Q: A tyrosine on one of this target's helices meets both CDR1 and CDR2 of a designed nanobody. The target is a lysozyme inhibitor LprI N-terminal domain-containing protein from Sphingomonadales.

Target sequence: MFILSLALLAASSTAPDPYICLGTTARAIAELREAGREPEARLLAAQSIWLDQVRPAVPGTADASLIEDARISRIDQPRRAFRRDLKRCLAQTPKPAK

Starting nanobody: QVQLVETGGGLVQAGGSLRLSCATSGFTFRNYIMGWYRQAPGKERELVASILRYGITAYADSVKGRFTISRDNAKNTISLEMNSLKPDDTAVYYCNIVGVSSRRGRNWGQGTQVTVSS

Backbone model:
């Protein structure tokens, strides 16, 4: 799905940033796996969708490098703020294009 | 409120160099992918370079190898070093956050004019 509407941009002033949400979901996945747990399908799907949103901003960069860069960018976030961001990023994951 | 101020443009001969700078305020700069865009008369604004928080960069094919984007997260600035300039690089250059689903609305600065003469 592409977004071309000026009205959509104006109405979407509170949307979470894709780079922030890629990092937030990536941190959550990494933490679960370090604890010996497999992430739920919803969390994996959300990371995939946020990755799709970030990928055009950095053409030619490997997905693994994008995910790791974004994860590290969120690693120092305090637990309460991280959980708040994760909840928002999961609730506001865009629908997949097509 | 997000503010973006571009400086450093000018008139140069083909083969010359310029360094653009962008001062930002009103957002937590280090948390965003930043980029330089350009818009030539009668053309759509296009992304020419982008940079992630820790320095992963990407470039449009038309500027790759000639332009270098950098950022200073302590000063909330990004820069674009432009070498081997061509007349086709003539445009107004803008900095901004890079992202397709940002709900902040896009605030653009005035931009800085780069003119490359033959």

How does the nanobody sit?

A: Its Ile33, Leu52 and Arg53 gather around that tyrosine, Tyr19, with numbering sequential along each chain, not by an antibody scheme. Every structure and outcome here is computed, with binding judged from modelled interfaces rather than measured.

Q: What does Y54F do in the binder's CDR2, where Tyr54 rests on the target's Ile72 and Ser73?

A: It gives a better predicted binder and is kept. Phe54 touches the same residues, suggesting that the ring does the work and the hydroxyl is dispensable.

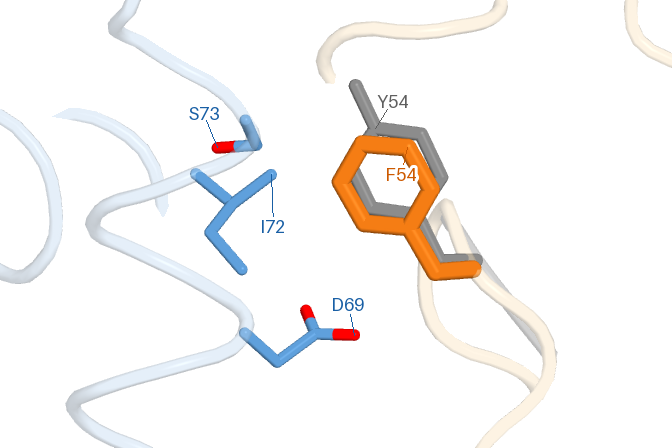
Y54F beside target Asp69, Ile72 and Ser73, with the old side chain gray, the new one orange and target residues blue. Here and below, any dashes link polar atoms that lie close in one sampled model; the text follows the consensus of the predictions, so the two can differ.

Q: What about S50R with R103N? Ser50 hydrogen-bonds to the backbone of target Ala57, while CDR3's Arg103 now has no consistent partner.

A: This mutant is far less likely to bind, by the model, and cannot be placed reliably. Arginine may be too long for serine's close backbone contact, though either change could be responsible.

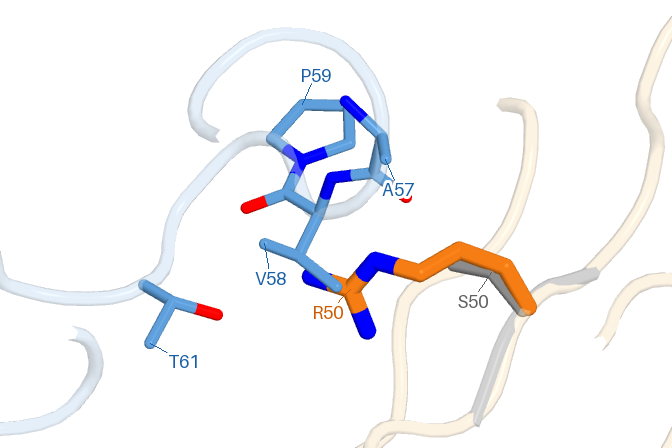
S50R laid onto the earlier pose, near target Ala57, Val58, Pro59 and Thr61.

Q: And S50G alone, at that same contact with Ala57?

A: The result is a far poorer predicted binder, with no dependable arrangement on the target. Glycine cannot crowd anything, so the missing hydroxyl or added flexibility is the likely cause.

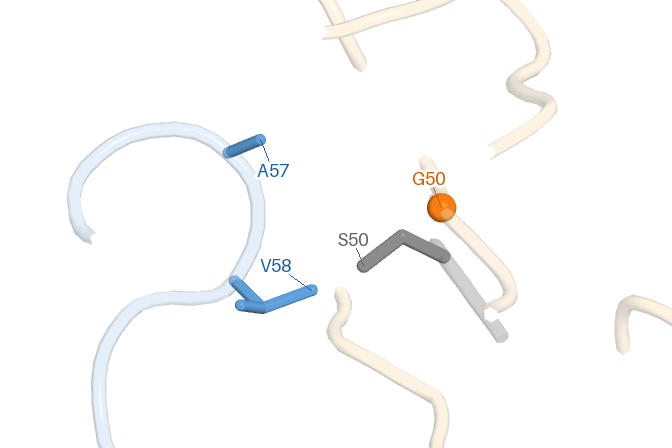
S50G beside target Ala57 and Val58.

Q: In CDR1, Arg30 has no regular contact and Asn31 hydrogen-bonds to target Arg74. How do R30K and N31D fare together?

A: By the model, the mutant is more likely to bind, and it becomes the best design so far. Lys30 forms a salt bridge with target Asp76, and Asp31 with Arg74, although binder Val100 loses contact with target Pro18. Complementary charges probably help, but neither change can be credited alone.

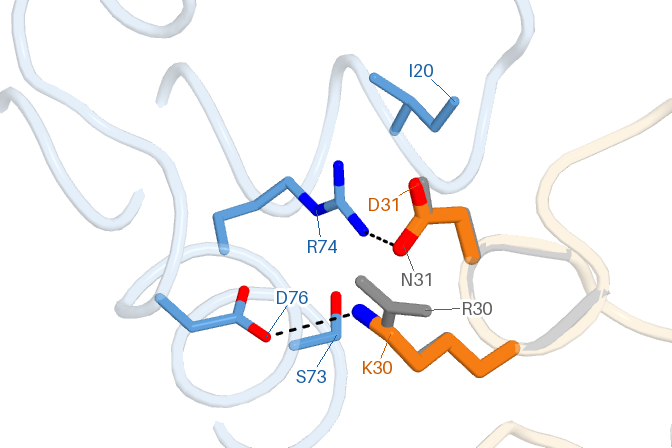
N31D and R30K with target Ile20, Ser73, Arg74 and Asp76.

Q: Suppose K30H comes with I33W. Lys30 has that bridge to Asp76, and Ile33 lies against target Tyr19 and Ala57.

A: Binding becomes much less likely, by the model, and no trustworthy complex emerges. Mostly neutral histidine could forfeit the bridge, and tryptophan could overfill the space beside Tyr19.

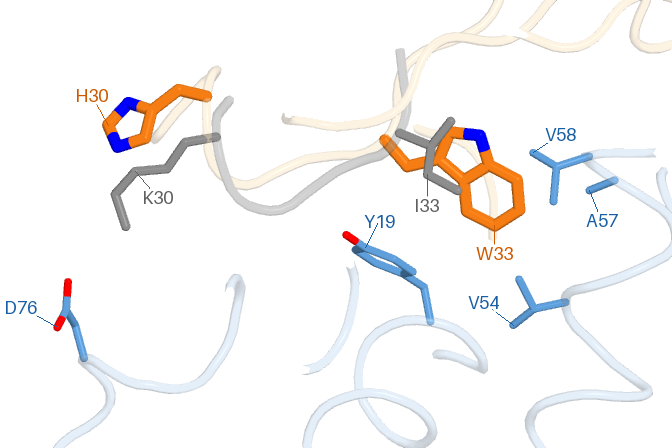
I33W and K30H with target Tyr19, Val54, Ala57, Val58 and Asp76.

Q: What happens with F54N, replacing the ring on target Ile72 and Ser73?

A: That makes a far poorer predicted binder, whose position is uncertain. A small polar amide presumably cannot cover the nonpolar Ile72 as a ring does.

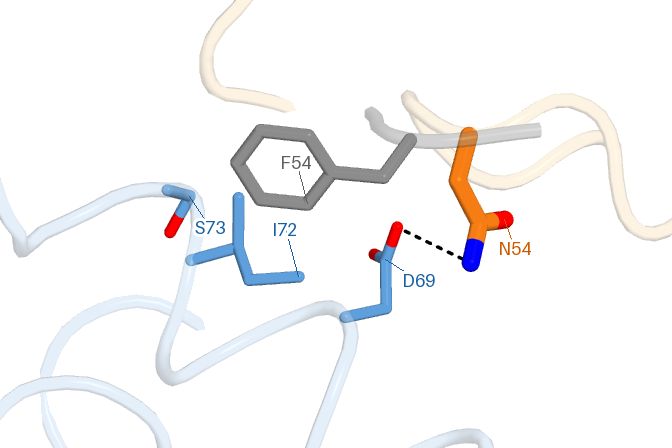
F54N near target Asp69, Ile72 and Ser73.

Q: How about L52I and T57L in CDR2? Leu52 nestles against target Tyr19, Val58 and Asp69, while Thr57 makes no lasting contact.

A: The model rates this pair far less likely to bind and finds no convincing placement. Isoleucine branches nearer the backbone and may fit leucine's space badly, but T57L could also disturb the loop.

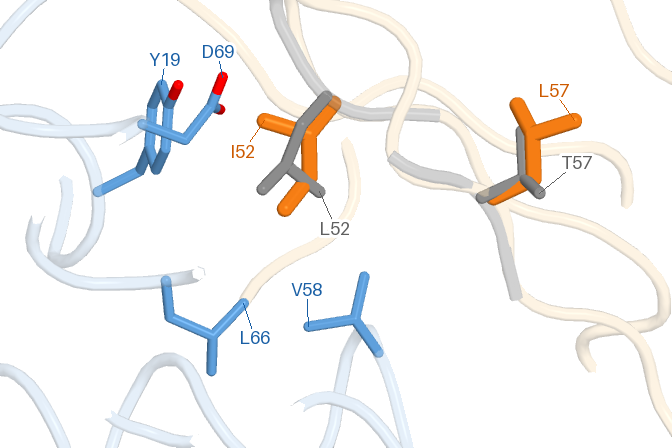
L52I and T57L with target Tyr19, Val58, Leu66 and Asp69.

Q: And I33L with F54Y? Ile33 meets target Tyr19 and Ala57, and Phe54 meets Ile72 and Ser73.

A: The mutant is a poorer predicted binder. Both positions keep their partners, Tyr54 adds a hydrogen bond to the Ile72 backbone, and binder Leu52 reaches target Leu66. These contacts do not explain the decline, though it agrees with the earlier preference for phenylalanine.

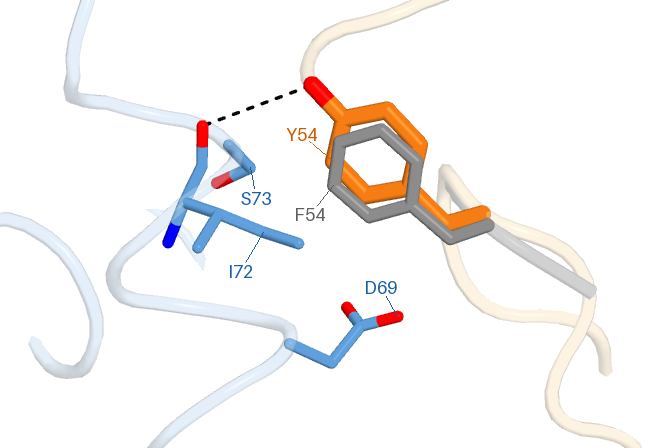
F54Y beside target Asp69, Ile72 and Ser73.

Q: In CDR3, Val100 grazes target Asp17 and Gly105 has no stable contact. What comes of V100Q with G105P?

A: A better predicted binder, so both changes join the best design so far. Gln100 still only grazes Asp17 and Pro105 gains no partner, leaving the improvement unexplained by contacts. Proline might stiffen the loop, or glutamine might suit an exposed position.

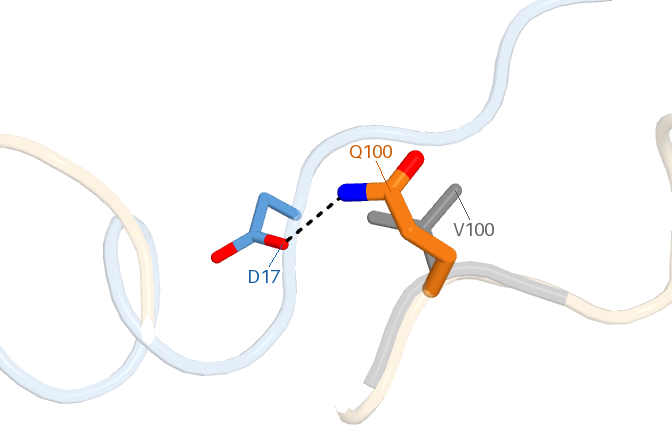
V100Q near target Asp17.

Q: Binder Arg103 now brushes target Ser13 and Ala15. What does R103S do?

A: The mutant is about as likely to bind, by the model, and Arg103 stays. Serine holds no contact, which suggests those light touches contribute little.

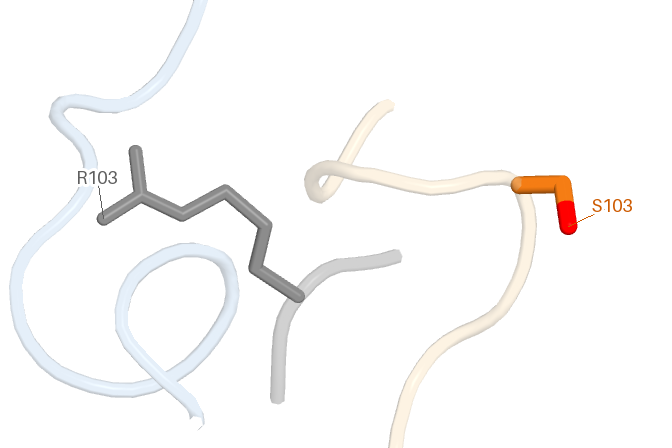
R103S, with the old binder laid onto the new pose and no target residue close enough to draw.

Q: What about D31A with R104N? Asp31 leans on target Ile20 and Arg74, salt-bridging the latter, while Arg104 skims Ser13 and Thr14.

A: Together they make a much poorer predicted binder. Ala31 only brushes target Tyr19, Ile20 and Arg74, and Asn104 has no consistent partner. Binder Arg53 is no longer close to the like-charged Arg74, but losing the bridge probably outweighs that relief. R104N may contribute too.

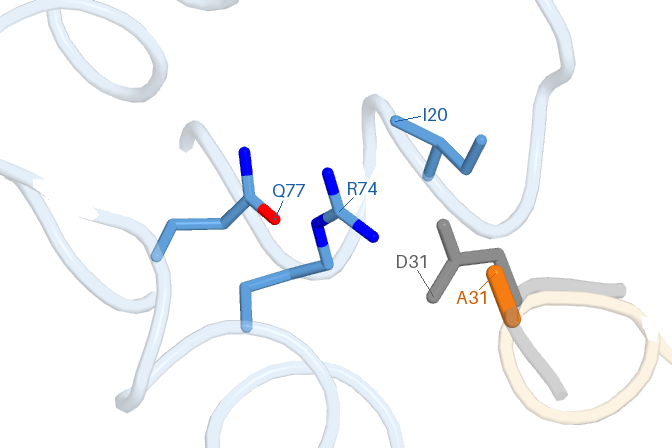
D31A with target Ile20, Arg74 and Gln77.

Q: And Q100L, where the binder's glutamine just reaches target Asp17?

A: It is less likely to bind, by the model. Leu100 settles against target Pro18 and Val54, while binder Asp31 loses its packing against Arg74. The new nonpolar contact may come at the expense of CDR1's fit.

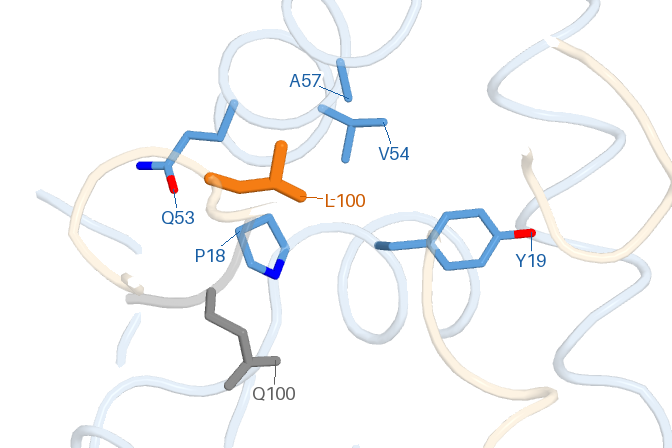
Q100L, with the old binder laid onto the new pose, near target Pro18, Tyr19, Gln53, Val54 and Ala57.

Q: What does S50Y do to the serine bonded to target Ala57's backbone?

A: It yields a far poorer predicted binder with no reliable docking position. Tyrosine has a hydroxyl too, but probably holds it too far out on too bulky a ring.

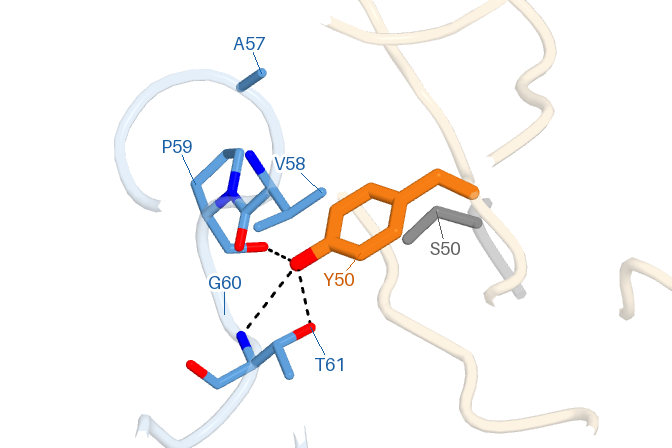
S50Y beside target Ala57, Val58, Pro59, Gly60 and Thr61.

Q: And S50N, putting an amide at that backbone contact?

A: By the model, this mutant is also far less likely to bind, and its placement is unresolved. With glycine, arginine and tyrosine mutants faring likewise, the position seems to need both serine's small size and its hydrogen bond.

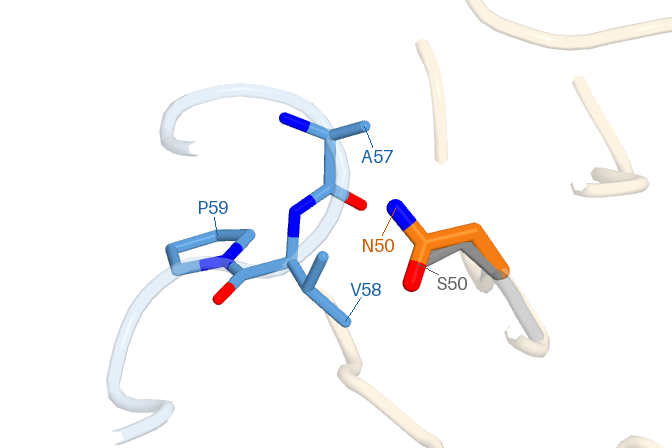
S50N laid onto the earlier pose, near target Ala57, Val58 and Pro59.

Q: What if Q100L comes with R106K? Gln100 lightly touches target Asp17, and CDR3's Arg106 has no regular partner.

A: The pair is a poorer predicted binder than the best design so far. Leu100 again meets target Pro18 and Val54, Lys106 gains nothing, and binder Ser102 adds a hydrogen bond to target Gln53. The added contacts do not explain this, but leucine's result alone makes it the likelier cause.

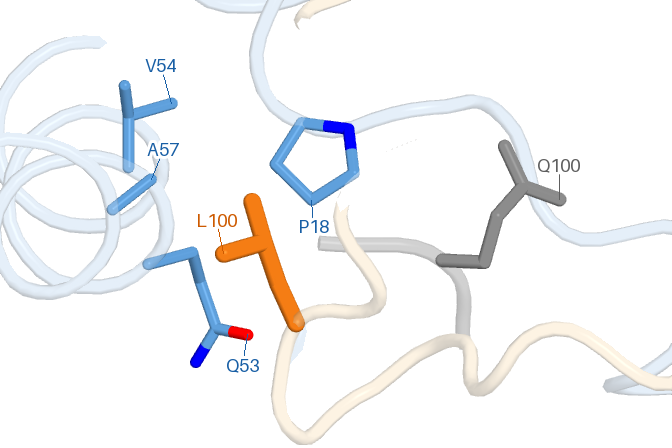
Q100L, with the old binder laid onto the new pose, beside target Pro18, Gln53, Val54 and Ala57.

Q: How do F54L and S101R fare? Phe54 covers target Ile72 and Ser73, and CDR3's Ser101 grazes Ala15.

A: They leave the nanobody far less likely to bind, by the model. Leu54 contacts target Asp69 and Ile72, its backbone hydrogen-bonding to Asp69, and Arg101 reaches target Pro94. Meanwhile binder Asp31 stops packing against Ile20 and Arg74, and Leu52 leaves Tyr19. Either change may shift the binder off its central contacts.

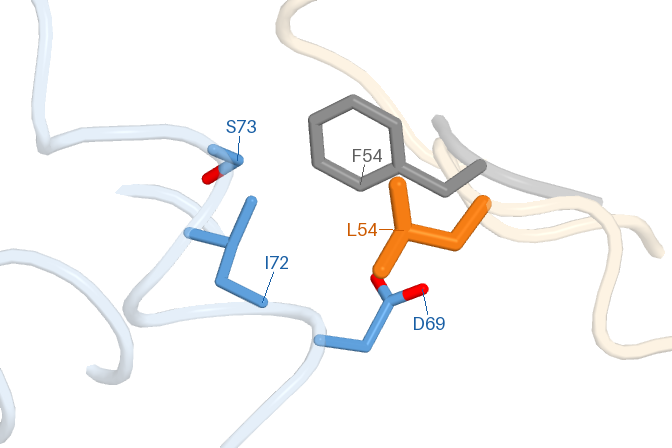
F54L beside target Asp69, Ile72 and Ser73.

Q: Which design comes out best overall?

A: The one carrying R30K, N31D, Y54F, V100Q and G105P. It is a far better predicted binder than the start, with a confidently modelled interface.

Its sequence: QVQLVETGGGLVQAGGSLRLSCATSGFTFKDYIMGWYRQAPGKERELVASILRFGITAYADSVKGRFTISRDNAKNTISLEMNSLKPDDTAVYYCNIVGQSSRRPRNWGQGTQVTVSS

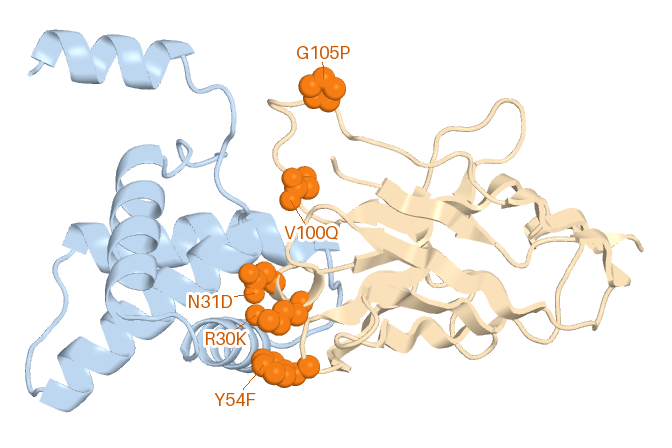
The whole final complex, with the target pale blue, the binder pale orange and side chains that differ from the start as orange spheres.

Q: What does this target want from a binder?

A: The predictions favor an interface carried by CDR1 and CDR2. Binder Ile33, Leu52 and Arg53 surround target Tyr19, with Tyr32 against Asp17 and Ile20. Charges are matched, with binder Lys30 and Arg53 facing Asp76, and Asp31 facing Arg74. The clearest single-position preferences are serine at 50, for the Ala57 backbone, and phenylalanine at 54, over Ile72 and Ser73. In CDR3, glutamine at 100 with proline at 105 is favored despite little contact.

The predictions disfavor replacing Ser50, removing the ring at 54 or putting leucine at 100. On the weaker evidence of paired changes, they also favor leaving Asp31, Ile33 and Leu52 alone. New contacts at the edge do not appear to repay disturbing this center.